Side-chain substitutions in a minibinder against an ankyrin-related protein

The surface covered by the binder is a long stretch of helices and loops on an ankyrin-related protein from Gammaproteobacteria. It mixes acidic side chains with a basic cluster and a patch of aromatic and aliphatic residues. The binder has 78 residues in two helices, and the second makes most of the contacts. All structures and binding outcomes here come from computation, not experiment.

Target sequence: MNFDICFNFDFRDLSNEDIIEIFDEIKDINSVDDQGDTLLLWACKEYNLQLIEYALCRGGDTNYLNECGETPVQEVINIAEDREEIALAILQKLIDAGANLEVRGFMKKTAFLKACSRNSKKVIELLVRNGADVKVTVEEDGKLLDGCFYADIFGETPEIRRYIGRLVNS

Starting binder: MSRSLREELEKIAELIVRLEKVGEKAVKYIEKFREAGFKDPDLRLRLKVIFEEMRERRNEIWRMYRRFVRRLERELRR

Structure prediction before any mutation:
């Protein structure tokens, strides 16, 4: 059974243990649902740490690129602006499981550059603490765009712009 | 509507609010670019990047919406 078939079951009011019993029938743990989400990414979007750990123990691919060109790390960054505490916890679990922070996703941005667009200092701190390349750039129209470029456009406070400036110019 | 459906709609609403904030930046840069006579290459590049960010955030919203619809249709079956 592939992951997409699991959605024929109603997960409403099921315990994590009952849901895991359904997921134990998955043959390819990196198969995707009709949205292109693996079990690992689906569990991340549920904010469900127990199911995330289950998916990782089953060999869920932390570097899987979805149809929009984003890894699980990059998709979790999408929610961090409004769900910061759980996003940080999920990011740490993905990183501990071997997530490659240098995968280039949408518009060739890495997790670090994406975080610079998202005004999340704590996400940036987590990425840097875990060895993210702060010097990375994207080429657009013959120009090299670094974290400072994104922070200058999207940074909401002088504090976060200065913080990113210190990282990029270190 | 179940708790999980409400949570999914909440996530979608949050993403829409964030896209609107990026849209406000786009409007400001459009005005700056117009005031510069449409010839400032730095403002043009910044607008391009802002629209790329809007497309990225729109893609996030779209994927979450499709997930919500699938879940809703499943719950409407008896």
């Amino acid at each position: 059974m592939n992951f997409d078939i699991c959605f024929n079951f109603d997960f409403r009011d099921l315990s994590n243990e009952d849901i895991i019993e359904i997921f134990d029938e998955i043959k390819d743990i990196n198969s995707v649902d009709d949205q292109g989400d693996t079990l690992l990414l689906w569990a991340c979007k549920e904010y469900n740490l127990q199911l995330i750990e289950y998916a990782l123990c089953r060999g869920g691919d932390t570097n899987y690129l979805n149809e929009c060109g984003e890894t699980p790390v990059q998709e979790v960054i999408n929610i961090a602006e409004d769900r910061e505490e759980i996003a940080l916890a999920i990011l740490q679990k993905l990183i501990d499981a071997g997530a490659n922070l240098e995968v280039r996703g949408f518009m060739k941005k890495t997790a670090f550059l994406k975080a610079c667009s998202r005004n999340s200092k704590k996400v940036i701190e987590l990425l840097v603490r875990n060895g993210a390349d702060v010097k990375v750039t994207v080429e657009e129209d013959g120009k090299l765009l670094d974290g400072c470029f994104y922070a200058d456009i999207f940074g909401e406070t002088p504090e976060i712009r200065r913080y990113i400036g210190r990282l990029v110019n270190s | 509507m179940s708790r999980s459906l409400r949570e999914e709609l909440e996530k979608i609403a949050e993403l829409i609010v964030r896209l609107e904030k990026v849209g406000e930046k786009a409007v400001k840069y459009i005005e700056k670019f117009r005031e510069a006579g449409f010839k400032d290459p730095d403002l043009r590049l910044r607008l391009k990047v802002i629209f790329e960010e809007m497309r990225e955030r729109r893609n996030e919203i779209w994927r979450m919406y499709r997930r919500f619809v699938r879940r809703l249709e499943r719950e409407l079956r008896r």

Substitutions are always in the binder. Each mutant is built on and compared with the template, the best design so far, which is initially the starting binder.

We begin with p.Tyr29Leu + p.Arg46Lys. Tyr29, in the first helix, grazes target Ile153. Arg46, in the second, lies against target Phe149 and Ile153 and forms a salt bridge with Asp152. The result is a large predicted loss. Both new residues keep the old contacts, and although binder Val49 loses touch with target Phe154, the contacts do not explain so large a drop.

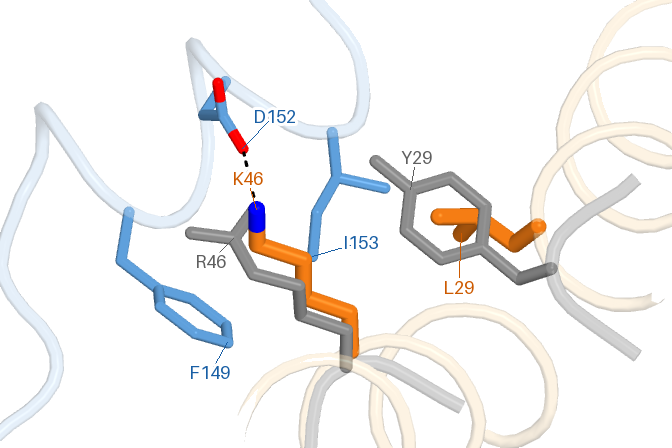
The p.Tyr29Leu + p.Arg46Lys sites near target Phe149, Asp152 and Ile153, with old side chains gray, new ones orange and target residues blue. Each close-up shows one of several predicted models, with close polar atoms joined by dashes; some don't hold up in repeat predictions, and the text doesn't count them.

In p.Val22Leu + p.Glu53Tyr, the original valine just reaches target Phe154, while the glutamate touches that ring and pairs with target Lys109 and Arg118. This mutant is far less likely to bind, by the model. Leu22 meets Phe154, Tyr53 adds contacts with target Phe106, Met107 and Ser117, and the binder shifts position. Lost salt bridges or added bulk at either site may be responsible; new contacts need not mean a better fit.

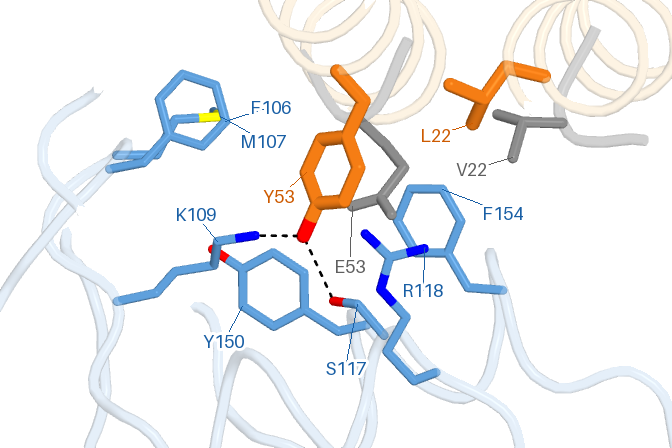
The p.Val22Leu + p.Glu53Tyr sites with target Phe106, Met107, Lys109, Ser117, Arg118 and Phe154.

Next is p.Ile50Val + p.Glu60Ile. Ile50 rests on target Ile153 and Phe154. Glu60 touches target Asn78 and bridges to Lys114 and Arg118, but also sits near the acidic Glu70. The prediction is essentially unchanged, so the template stays. Val50 retains only Phe154, and Ile60 only Asn78. Relief from repulsion may offset the lost salt bridges.

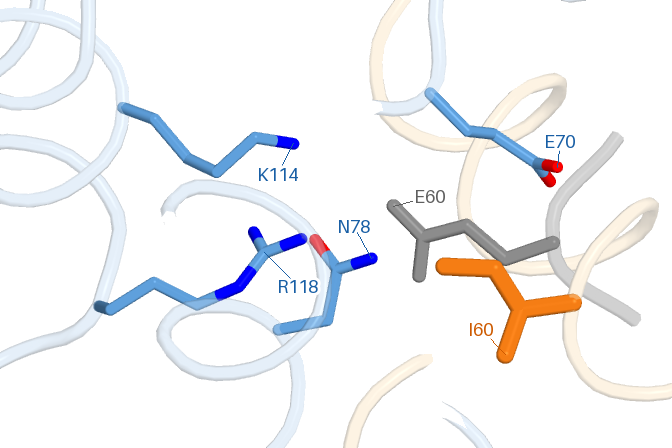
The p.Glu60Ile site with target Glu70, Asn78, Lys114 and Arg118.

The substitution p.Arg57Ser concerns a second-helix arginine that pairs with target Glu81 and lies along target Arg118, despite their shared charge. The mutant underperforms badly in silico. Serine makes no lasting target contact, and the binder shifts. Arginine's reach and charge probably help hold the helix in register.

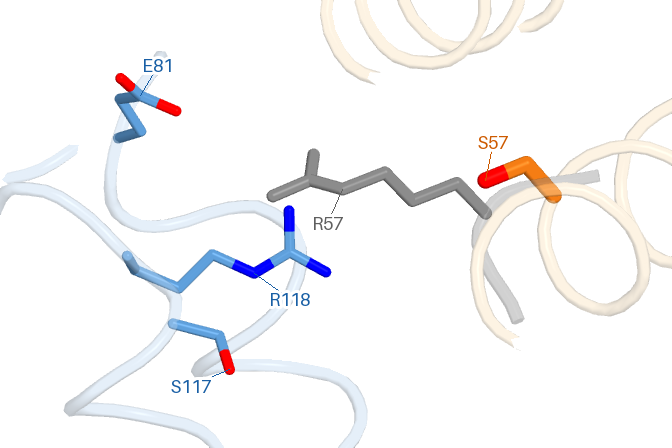
The p.Arg57Ser site with target Glu81, Ser117 and Arg118.

With p.Arg46Tyr + p.Glu56Tyr we return to the arginine beside target Phe149, Asp152 and Ile153. Glu56 touches target Phe106 and pairs with Lys109, Lys114 and Arg118, close to Glu70. The combination gives a predicted loss. Tyr46 keeps its neighbours but trades the salt bridge for a hydrogen bond. Tyr56 gives up its ion pairs, touches Glu70 and Phe106, and hydrogen bonds to target Asn78. This mutant alone cannot tell us which tyrosine matters.

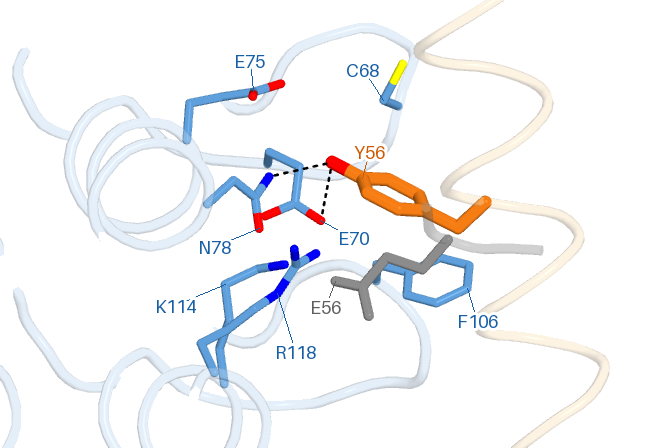
The p.Glu56Tyr site with target Glu70, Asn78, Phe106, Lys114 and Arg118.

Consider p.Glu60Arg + p.Arg70Ala. Glu60 faces target Lys114 and Arg118, while binder Arg70, further along the helix, pairs with target Asp34. In silico, the mutant performs on a par with the template. Arg60 stays against target Asn78 and finds a new partner in Glu75, while Ala70 loses contact. Position 60 has both acids and bases within reach, which may be why it accepts either charge.

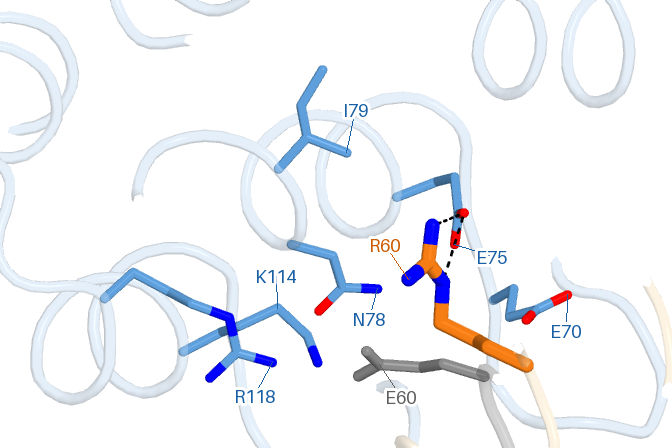
The p.Glu60Arg site with target Glu70, Glu75, Asn78, Lys114 and Arg118.

On the first helix, p.Arg18Gln replaces a residue that hydrogen bonds to the backbone of target Glu81 and forms a salt bridge with Asp82. There is no appreciable predicted change. Glutamine touches both acids and hydrogen bonds to Asp82, so a neutral donor seems sufficient.

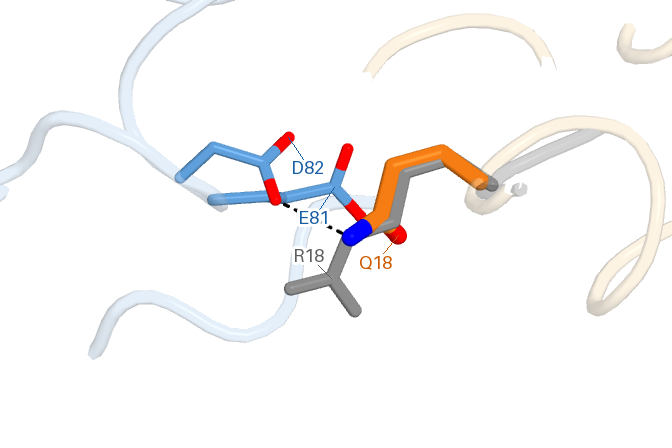
The p.Arg18Gln site with target Glu81 and Asp82.

Near the binder's C-terminus, p.Arg74Ala shortens a side chain that only brushes target Phe7 and Phe9. The mutant is about as likely to bind as the template, by the model. Alanine has no stable target contact, suggesting that the arginine contributes little.

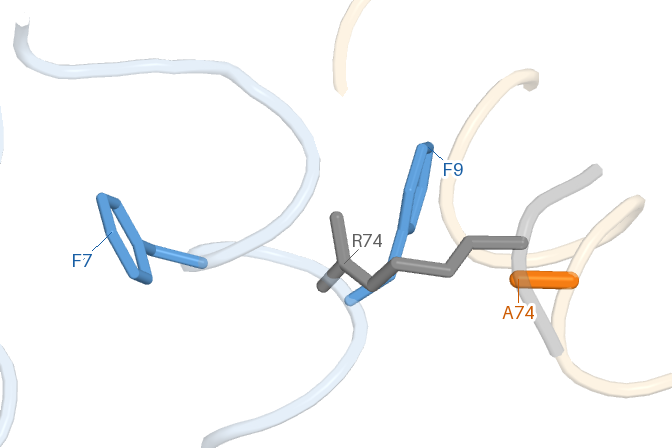
The p.Arg74Ala site with target Phe7 and Phe9.

The pair p.Arg46Gln + p.Glu75Arg alters residues that form salt bridges with target Asp152 and Arg12, respectively. The predicted effect is neutral. Gln46 still lies against target Phe149 and Ile153, and Arg75 stays beside Arg12 despite the like charge. Neither bridge appears essential. This casts some suspicion on p.Tyr29Leu in the first mutant, though that substitution is not isolated.

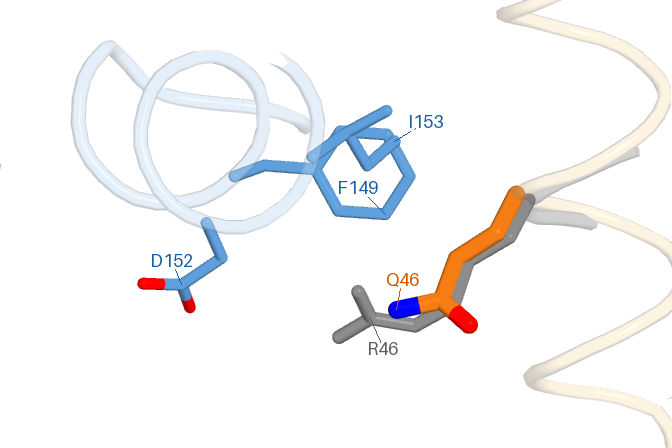
The p.Arg46Gln site with target Phe149, Asp152 and Ile153.

Now p.Glu56Tyr appears alone, replacing the glutamate between target Phe106 and the basic cluster of Lys109, Lys114 and Arg118. It neither outperforms nor underperforms in silico. Tyrosine again touches target Glu70 and Phe106 and hydrogen bonds to Asn78, perhaps compensating for the ion pairs. The earlier loss with both tyrosines therefore points to Tyr46, alone or in combination, whose rigid ring may fit less well than a flexible chain.

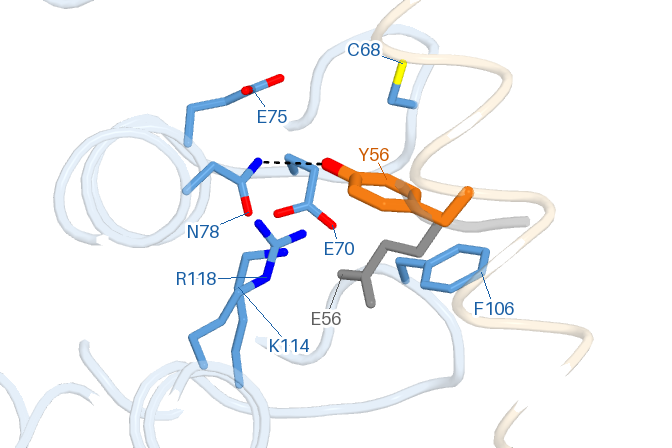
The p.Glu56Tyr site with target Glu70, Asn78, Phe106, Lys114 and Arg118.

In p.Lys25Ile, the original first-helix lysine leans on target Phe154 and hydrogen bonds to the backbone of Ile153. This mutant is more likely to bind, by the model, and becomes the template. Isoleucine keeps the Phe154 contact without the hydrogen bond. A nonpolar side chain plausibly suits this patch because it covers the ring without the cost of stripping water from a charge.

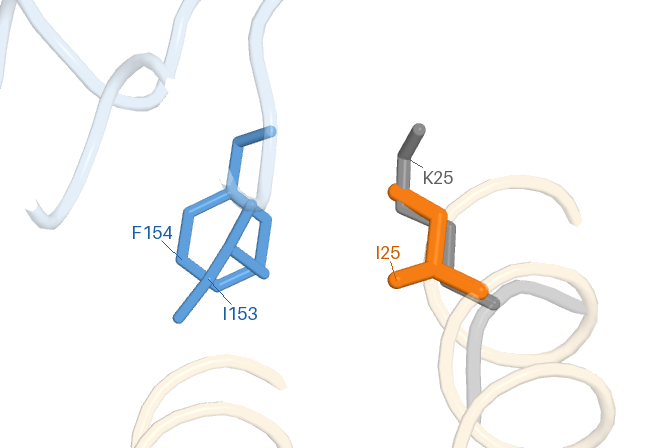
The p.Lys25Ile site with target Ile153 and Phe154.

We revisit p.Arg74Ala on the Ile25 template, where Arg74 touches target Phe7 and hydrogen bonds to its backbone. The prediction holds level. Alanine loses both interactions, so even this closer contact seems dispensable.

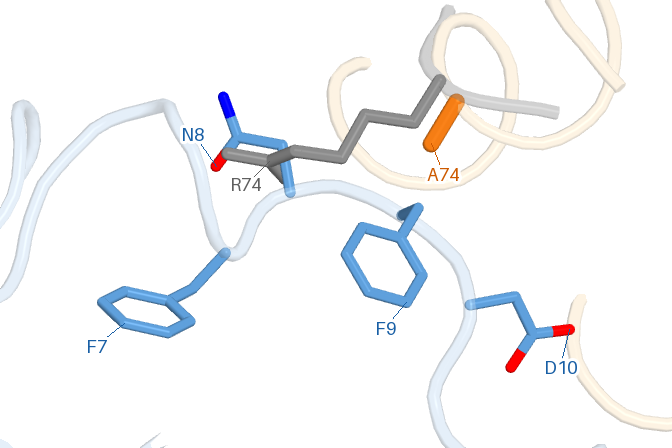
The p.Arg74Ala site with target Phe7, Asn8, Phe9 and Asp10.

Take p.Glu14Asp + p.Lys48Gln. Glu14, in the first helix, lies against target Asp82 and pairs with Arg83. Lys48, in the second, forms salt bridges with target Glu140 and Asp141. The mutant underperforms in silico and is set aside. Asp14 retains the same partners, whereas Gln48 scarcely reaches Glu140. Losing a positive charge beside these acids is a plausible cause, but the shorter residue at 14 could also contribute.

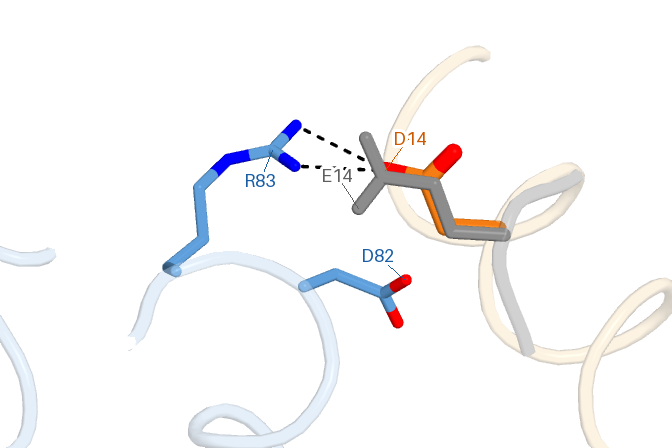
The p.Glu14Asp site with target Asp82 and Arg83.

The substitution p.Arg77Tyr falls at the end of the second helix, where arginine has no persistent target contact. Neither a gain nor a loss is predicted. Tyrosine finds no partner either, as expected for a position off the interface.

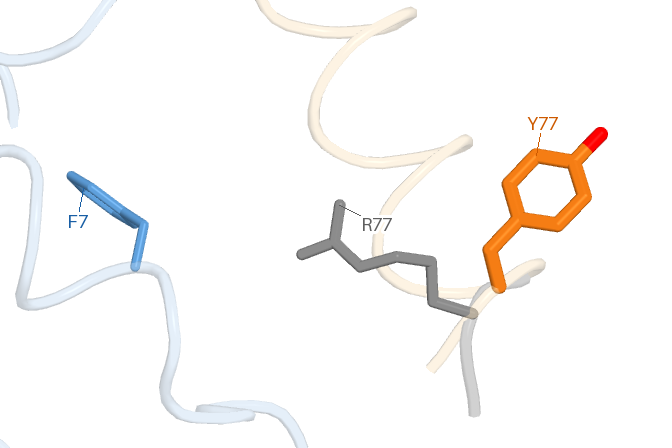
The p.Arg77Tyr site with target Phe7.

In p.Lys11Ile + p.Glu52Gln, the starting lysine rests against target Tyr47 and hydrogen bonds to the backbone of Lys45. Glu52 touches target Met107 and sits near the like-charged Glu140. The mutant outperforms the template in silico and replaces it. Ile11 keeps the Tyr47 contact, while Gln52 keeps Met107 and hydrogen bonds to Glu140. The binder's N-terminus also engages the target, with Met1 at Asn16, Ser2 at Phe11 and Arg3 at the Lys45 backbone. Nonpolar contact, relieved repulsion and the engaged terminus could each help, and the credit cannot be divided.

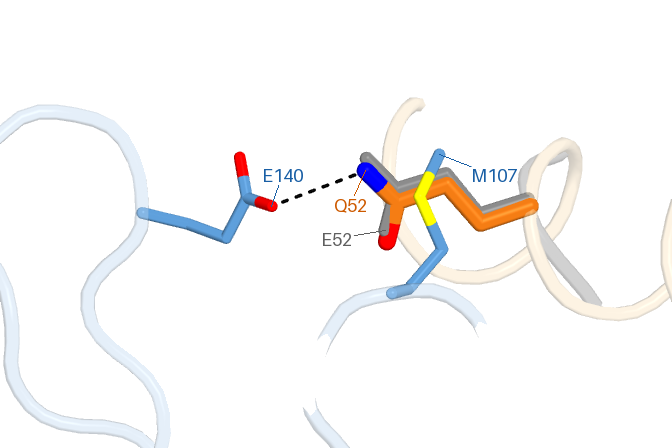
The p.Glu52Gln site with target Met107 and Glu140.

On this template, p.Glu60Thr replaces the glutamate that pairs with target Lys114 and Arg118 near Glu70. By the model, binding is about equally likely, and the substitution is not kept. Threonine retains only the contact with target Asn78. As with isoleucine and arginine, the outcome suggests that these salt bridges bring little net benefit.

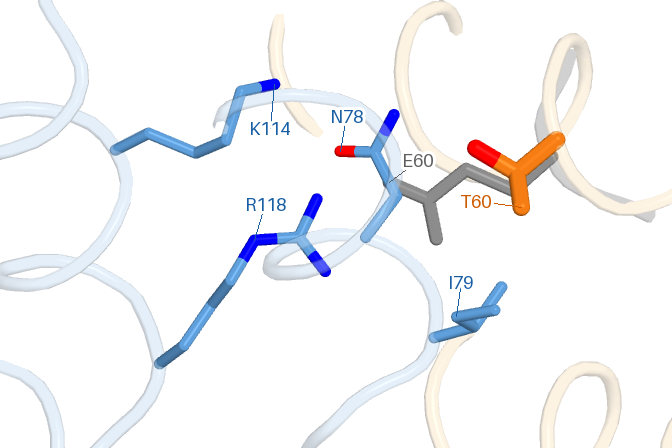
The p.Glu60Thr site with target Asn78, Ile79, Lys114 and Arg118.

The best design overall carries p.Lys11Ile + p.Lys25Ile + p.Glu52Gln. It outperforms the starting binder in silico, and its interface is predicted with confidence.

Final binder: MSRSLREELEIIAELIVRLEKVGEIAVKYIEKFREAGFKDPDLRLRLKVIFQEMRERRNEIWRMYRRFVRRLERELRR

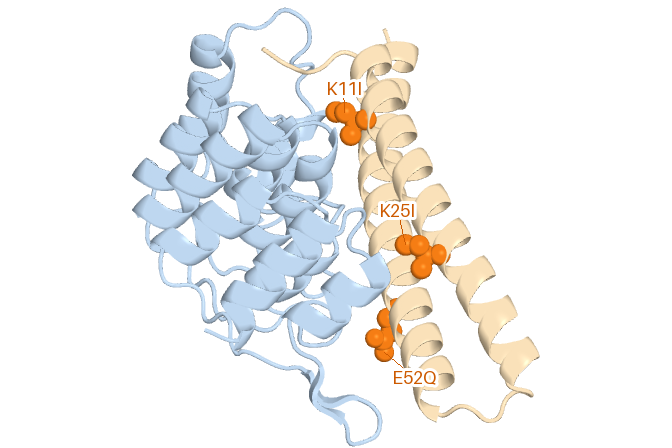
The final complex, with the target pale blue, the binder pale orange and side chains that differ from the start as orange spheres.

What does this target want? The predictions favor nonpolar side chains against its aromatic rings: isoleucine at binder position 25 beside target Phe154 and, on evidence from a paired change, isoleucine at 11 beside Tyr47 together with neutral glutamine at 52 beside Glu140. Binder Leu45, Val49 and Ile50 cover the hydrophobic patch around target Phe149 and Phe154, although the first two are untested.

Among charged residues, the clearest case is for keeping binder Arg57 opposite target Glu81. Glu53 facing the basic cluster and Lys48 facing target Glu140 and Asp141 also look worth keeping, though each changes only alongside another residue. Binder positions 18, 56, 60, 70, 74, 75 and 77 tolerate the replacements tried, and position 46 accepts glutamine in a paired change. The predictions argue against truncating Arg57, placing tyrosine at 46, enlarging 22 and 53 together, and the pairs p.Tyr29Leu + p.Arg46Lys and p.Glu14Asp + p.Lys48Gln.